Substitutions in a minibinder against a TIGR02391 family protein

The target is a TIGR02391 family protein from Thermoanaerobacterium, possibly a single domain of it.

Target sequence: MKDGLYDMAVKIGKYFVKNRMTNVLDTVINFCESAKEVSNHEKEAKMKFFNMLYLANKNPFMLAGGNSYKIAFKKFVEGYLSIVFRFKNAECHNREFASLTPDEMLYVLGLANRYIKCNLT

Starting binder sequence: MFRFIDEFLREVEAAERAATDPDEREFLRQLAALGRRLFEIGTEEADEIAFFLKRILKMVKDFSPEERAEMLEEIRDAVREAE

The predicted pose of the binder on its target:
């Protein structure tokens, strides 16, 4: 299980490095942590997390970052995670990532964050 | 229970009381009004919007007047869609 999660974290990290993206993963991690904290169940936490990503992407002034930060957030949310809005809720169409529990998401995102920081030179 | 809405309302009222700059106080007043509107709506979506209001509140001094105005309009649009 951890080996597959590590591989996914490296894929995310490489996506950022290849595309020269500003590292927005501290914000993404904060969204996931906050969604988990206020939710009773894994399904609820994931739905809230995806909705928070969608809202921040739609309303980029809510990110309170510079232009490069907003561009990178959009690329990650729309490009890598493939967050789309359906009916009343956002969905993550990256099936590998969407299949994770919130704890697994935090693990993967944390490792990816570390990967990016080690490779930014 | 809508934890982000409740937390935001407490935090923005404290920040409004503490603000000494009139322009900052007016911005905080408008954010507070939006937070009270979200409380009236009382949905999961309203609570998610309140999360972002909490983030904005921590960064108020980083925004220009133009950025504040744009931000308020985006928040108002999001609140209208949540109604």
């Amino acid at each position: 299980m951890k080996d597959g999660l590590y591989d996914m974290a490296v894929k995310i990290g490489k996506y950022f490095v290849k595309n020269r993206m500003t590292n927005v993963l501290d914000t993404v991690i904060n969204f996931c942590e906050s969604a988990k904290e206020v939710s009773n169940h894994e399904k609820e936490a994931k739905m809230k997390f995806f909705n928070m990503l969608y809202l921040a992407n739609k309303n980029p002034f809510m990110l309170a970052g510079g232009n490069s930060y907003k561009i990178a957030f959009k690329k990650f949310v729309e490009g890598y995670l493939s967050i789309v809005f359906r009916f009343k809720n956002a969905e993550c169409h990256n099936r590998e990532f969407a299949s994770l529990t919130p704890d697994e998401m935090l693990y993967v995102l944390g490792l990816a964050n570390r990967y990016i920081k080690c490779n930014l030179t | 229970m809508f934890r982000f809405i409740d937390e935001f309302l407490r935090e923005v009222e404290a920040a409004e009381r503490a603000a000494t700059d009139p322009d900052e106080r007016e911005f905080l007043r408008q954010l507070a009004a939006l937070g009270r509107r979200l409380f009236e709506i009382g949905t999961e979506e309203a609570d998610e919007i309140a999360f972002f209001l909490k983030r904005i509140l921590k960064m108020v001094k980083d925004f220009s007047p133009e950025e504040r105005a744009e931000m308020l309009e985006e928040i108002r649009d999001a609140v209208r869609e949540a109604e």

Every structure here, like every gain, loss or unchanged result, is estimated by computation rather than measured.

1. Q: The starting binder is the first template, and the model cannot place it reliably on the target. What does R3K, in its first helix, do?

A: The predicted effect is neutral, and the template stays. The mutant has no clear placement either, so exchanging one positive side chain for another apparently adds no anchor.

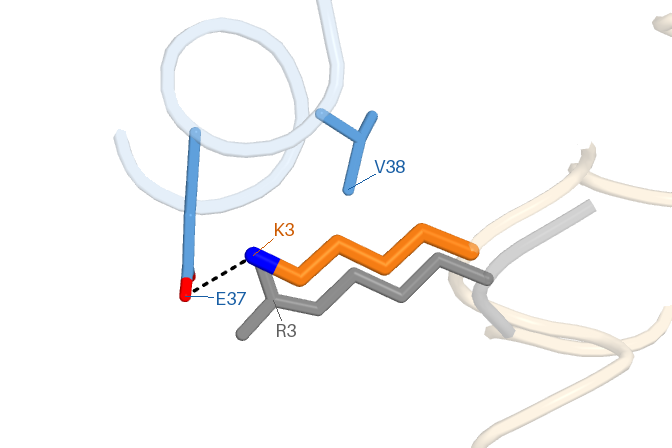
R3K near target E37 and V38, with the old side chain gray, the new one orange and target residues blue. The close-ups each come from a single predicted structure, whose polar contacts are dashed; the text counts only contacts that most of the models share.

2. Q: Binder R55, in helix 3, has no assignable contacts in this template. How does R55Q fare?

A: It comes out behind in the prediction and is dropped. Glutamine removes charge and reach, but with neither design reliably docked, contacts cannot explain the loss.

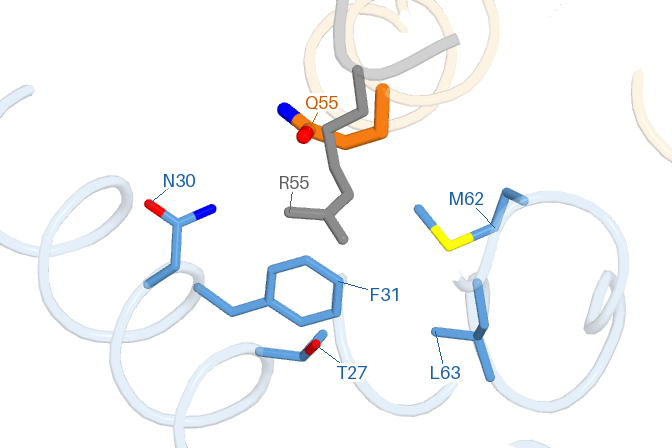
R55Q with target T27, N30, F31, M62 and L63.

3. Q: Binder A78, in helix 4, also has no defined partner. What follows from A78V?

A: The mutant is far more likely to bind, by the model, and becomes the template. It now docks in a definite way, with V78 against target N59, F61 and M62. Valine's extra methyl groups probably reach a largely hydrophobic patch that alanine cannot fill.

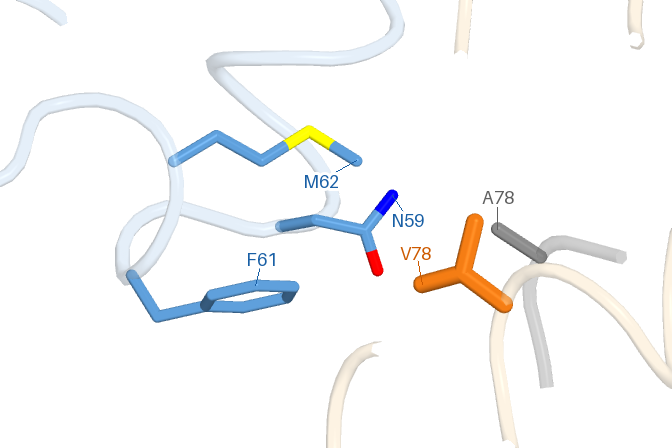
A78V with target N59, F61 and M62.

4. Q: Binder E74, in helix 4, rests against target F61. Does shortening it with E74D matter?

A: The prediction is about level, so E74 stays. D74 still meets F61, suggesting that either acidic side chain is long enough for this contact.

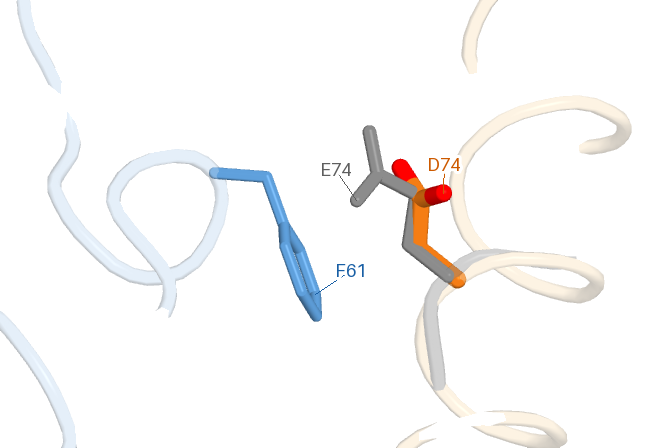
E74D beside target F61.

5. Q: In the current template, binder R55 hydrogen-bonds to target N30 and lies against F31. What does R55I do?

A: The predicted effect is strongly negative, and arginine is retained. The mutant loses its defined position on the target. Isoleucine's side chain is shorter and cannot hydrogen-bond, which likely removes an anchor.

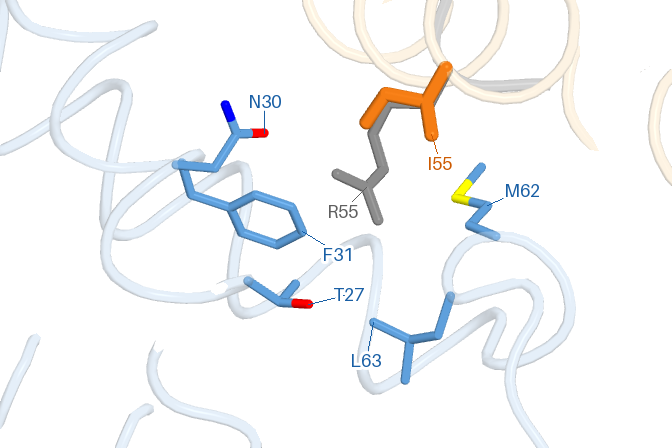
R55I, laid onto the earlier design's pose, with target T27, N30, F31, M62 and L63.

6. Q: Binder E81, in helix 4, forms a salt bridge with target K58. How does E81W compare?

A: It falls far behind in the prediction and is set aside. W81 touches target L55, while binder F4 and I56 pick up target M52 and F61, respectively. These hydrophobic contacts seem a poor exchange for the lost charge pair.

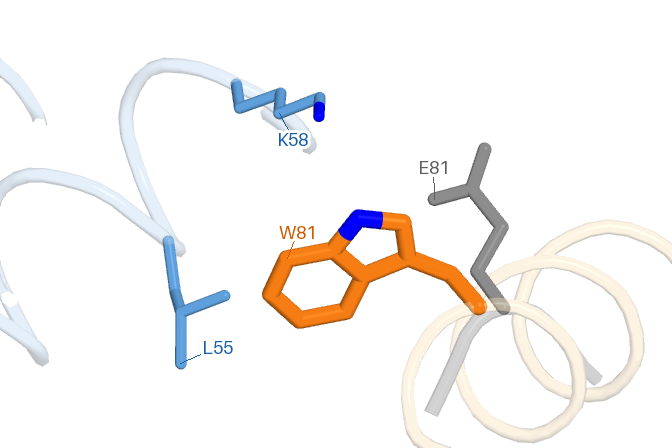
E81W with target L55 and K58.

7. Q: Binder M71, in helix 4, leans on target F61. What happens with M71S?

A: By the model, this mutant is less likely to bind, so methionine stays. S71 only grazes F61, probably because a small polar side chain cannot cover the ring as methionine does.

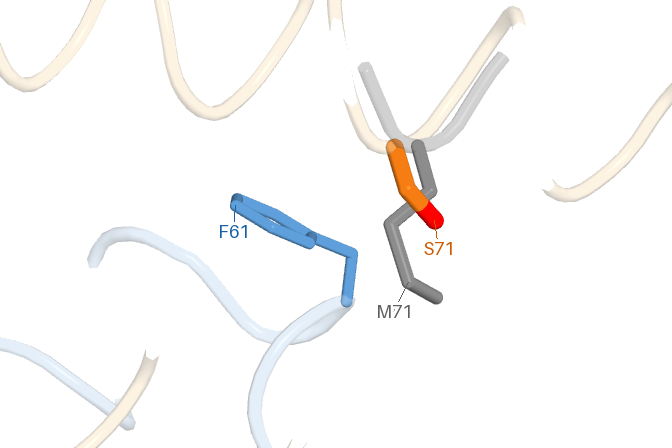
M71S beside target F61.

8. Q: Binder V78 sits against target N59, F61 and M62. What is the effect of V78Y?

A: The mutant comes out far behind in the prediction, and valine remains. Y78 makes no consistent contact with the target. The salt bridge to target K48 passes from binder E44 to E48, and binder F4 trades target K48 for M52. Tyrosine is presumably too bulky for a site where alanine seems too small, and shifts the interface.

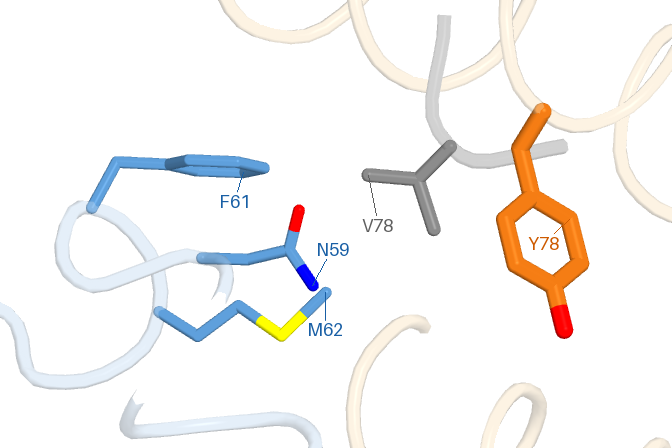
V78Y with target N59, F61 and M62.

9. Q: Binder F52, in helix 3, nestles among target F31, M52, L55, A56 and M62. How does F52Q fare?

A: Binding becomes far less likely, by the model, and the template is unchanged. No reliable docking remains. A polar amide is probably a poor replacement for an aromatic ring in such hydrophobic surroundings.

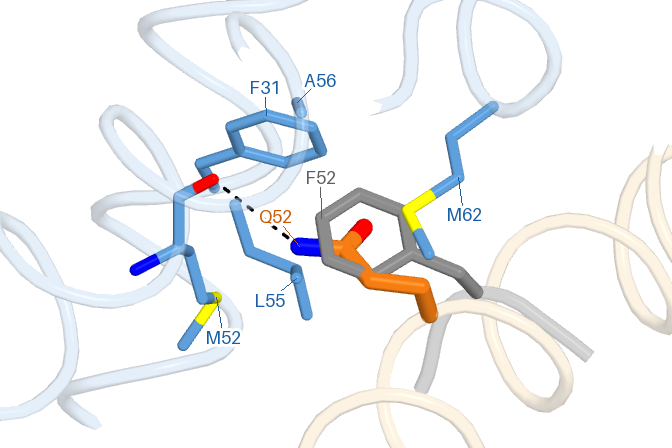
F52Q with target F31, M52, L55, A56 and M62.

10. Q: Binder E74 contacts target F61. What does reversing its charge with E74K do?

A: The predicted effect is positive, and K74 joins V78 in the template. Lysine also lies against F61, so the contacts do not explain the gain. Its longer hydrocarbon stem may suit the ring, or its charge may suit the binder's acidic fourth helix.

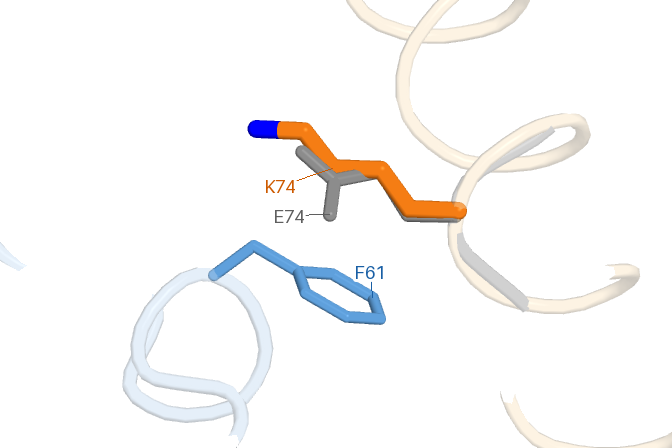
E74K beside target F61.

11. Q: Binder F52 still occupies the site formed by target F31, M52, L55, A56 and M62. What about F52H?

A: It comes out behind in the prediction, so phenylalanine stays. H52 keeps F31, L55, A56 and M62 and hydrogen-bonds to the backbone of target M52. Binder F4 gains target M52 and binder I56 gains F61, but binder R55 loses its hydrogen bond to N30. Taken with F52Q, this suggests that a ring preserves the fit, while a nonpolar ring suits the site best.

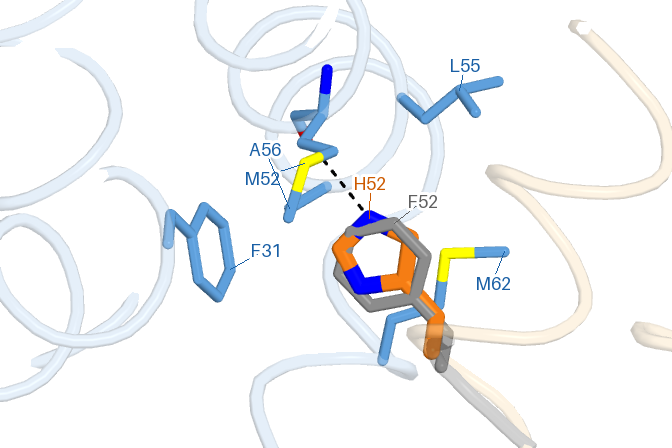
F52H with target F31, M52, L55, A56 and M62.

12. Q: Binder M59, in helix 3, touches A64 in a target loop. How does M59R compare?

A: This mutant comes out ahead in the prediction and is the new template. R59 still touches A64. Binder E44 gains target M47, while binder F4 and E48 no longer rest on target K48. Arginine may keep the contact through its stem while offering water a charged tip, though the contacts give no clear cause.

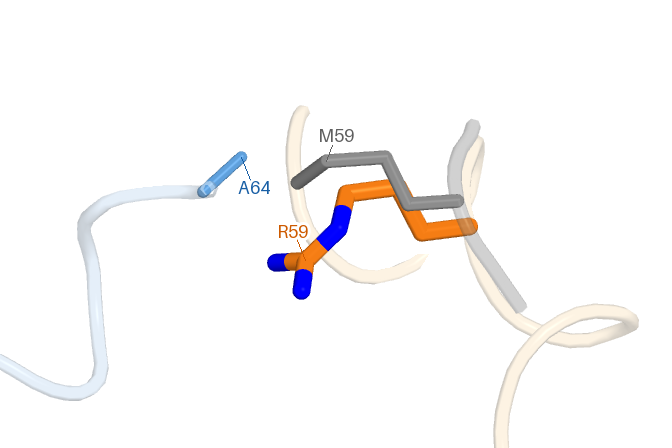
M59R beside target A64.

13. Q: Binder F4, in helix 1, lies on target S34 and V38. What follows from F4L?

A: The model finds binding far less likely, and F4 is kept. L4 retains only V38. Binder E44 loses target M47 and its salt bridge to K48, and binder R55 leaves F31, although binder E48 gains target K48 and M52. Leucine may be too small to span this turn of the target helix, letting the interface slip.

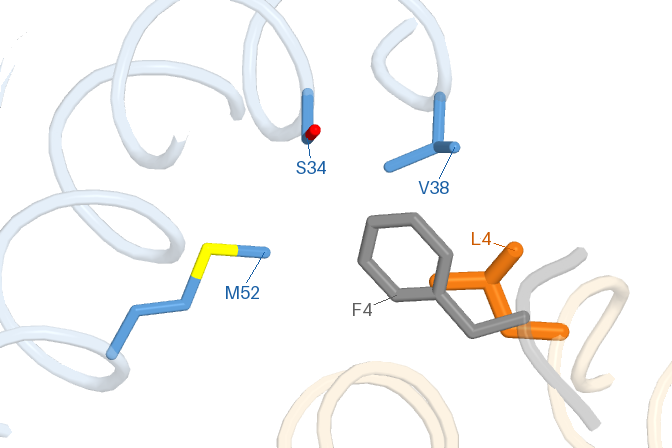
F4L with target S34, V38 and M52.

14. Q: Binder D62, in helix 3, has no persistent target partner. What does D62E do?

A: The prediction hardly moves, and the template stands. E62 also makes no lasting contact, so the extra length probably has nothing to act on.

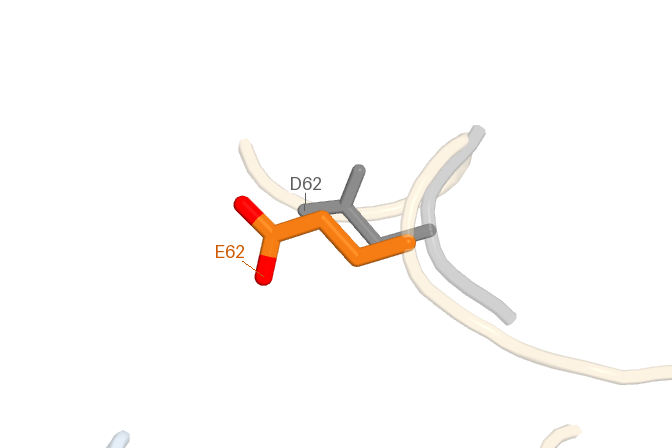
D62E, with no target residue close enough to be drawn.

15. Q: Binder F51, in helix 3, presses against target F31, S34 and M52. How does F51L fare?

A: The substitution has a large negative predicted effect and is not kept. L51 holds S34 and M52 but loses F31. Binder E44 loses target M47 and the K48 salt bridge, and binder R59 leaves A64, while binder E48 gains target M52. The aromatic pairing with F31 likely helps seat the whole helix.

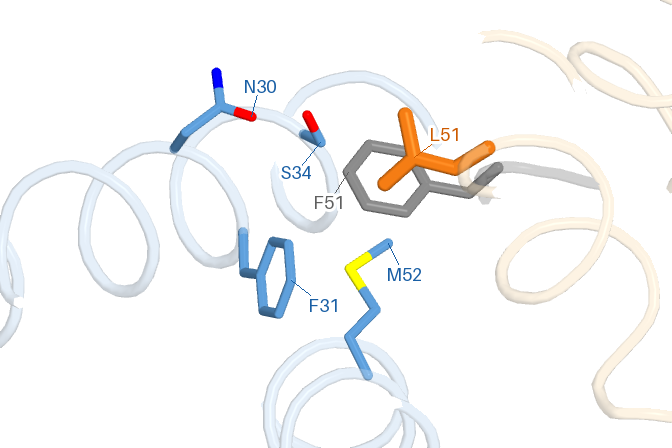
F51L with target N30, F31, S34 and M52.

16. Q: With binder F51 on target F31, S34 and M52, what does the beta-branched substitution F51I do?

A: It lands far behind in the prediction, leaving F51 in place. I51 touches S34, V38 and M52, but not F31. Binder E48 gains target K48 and M52, while binder R3, F4 and E44 lose target V38, S34 and M47, respectively. Both aliphatic replacements miss F31, suggesting that hydrophobicity without the ring's shape is insufficient.

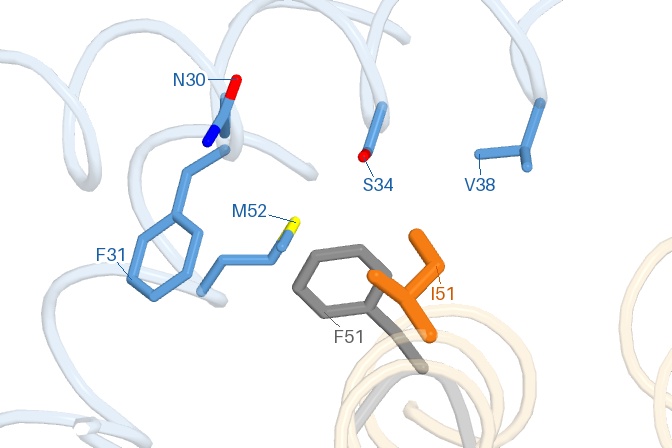
F51I with target N30, F31, S34, V38 and M52.

17. Q: Binder F4 covers target S34 and V38. What is the effect of F4E?

A: The mutant is far less likely to bind, by the model, and is discarded. E4 only brushes those residues, and binder E44 loses target M47. As with leucine, the probable cause is the loss of the ring's broad surface.

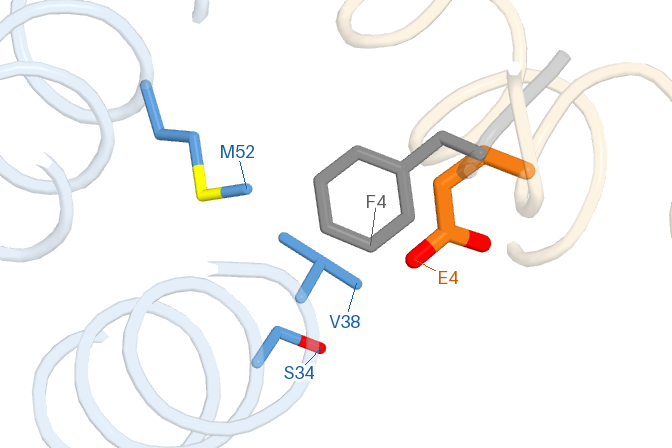
F4E with target S34, V38 and M52.

18. Q: Binder K74 lies along target F61. What happens with K74I?

A: The predicted effect is strongly negative, so lysine stays. The model can no longer settle on a placement. Since glutamate, aspartate and lysine all allow docking, this position may need a charged side chain, or may tolerate beta-branching poorly within the helix.

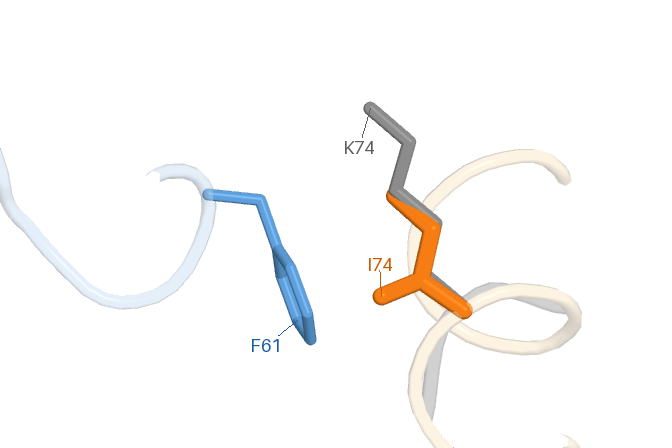
K74I, laid onto the earlier design's pose, beside target F61.

The best design carries M59R, E74K and A78V. It comes out far ahead of the starting binder in the prediction, with a well-defined modelled interface.

Final binder sequence: MFRFIDEFLREVEAAERAATDPDEREFLRQLAALGRRLFEIGTEEADEIAFFLKRILKRVKDFSPEERAEMLEKIRDVVREAE

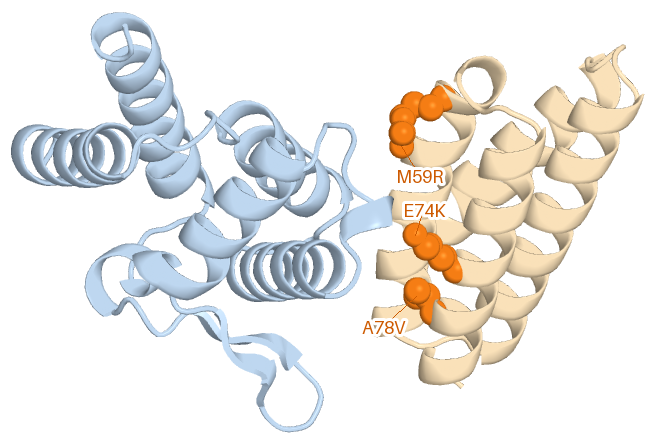
The whole final complex, with the target pale blue, the binder pale orange and the side chains that differ from the start as orange spheres.

The predictions favor a binder with phenylalanines at the heart of its interface: F52 among target F31, M52, L55, A56 and M62, F51 against target F31, S34 and M52, and F4 across target S34 and V38. On helix 4, binder M71, K74, I75 and V78 gather around target F61. Here the model prefers methionine over serine at 71, lysine over the acids or isoleucine at 74, and a mid-sized valine at 78. It also prefers arginine to methionine at binder position 59, beside target A64.

Polar contacts complete the modelled interface. The predictions favor keeping binder R55 for target N30 and binder E81 for target K58. Binder E44 and D47 pair with target K48, and binder E48 hydrogen-bonds to target N51, though no substitution tests these directly. By the model, the things to avoid are replacing the interface phenylalanines with aliphatic or polar residues, overfilling position 78, and trading the charged residues at 55, 74 or 81 for hydrophobic ones.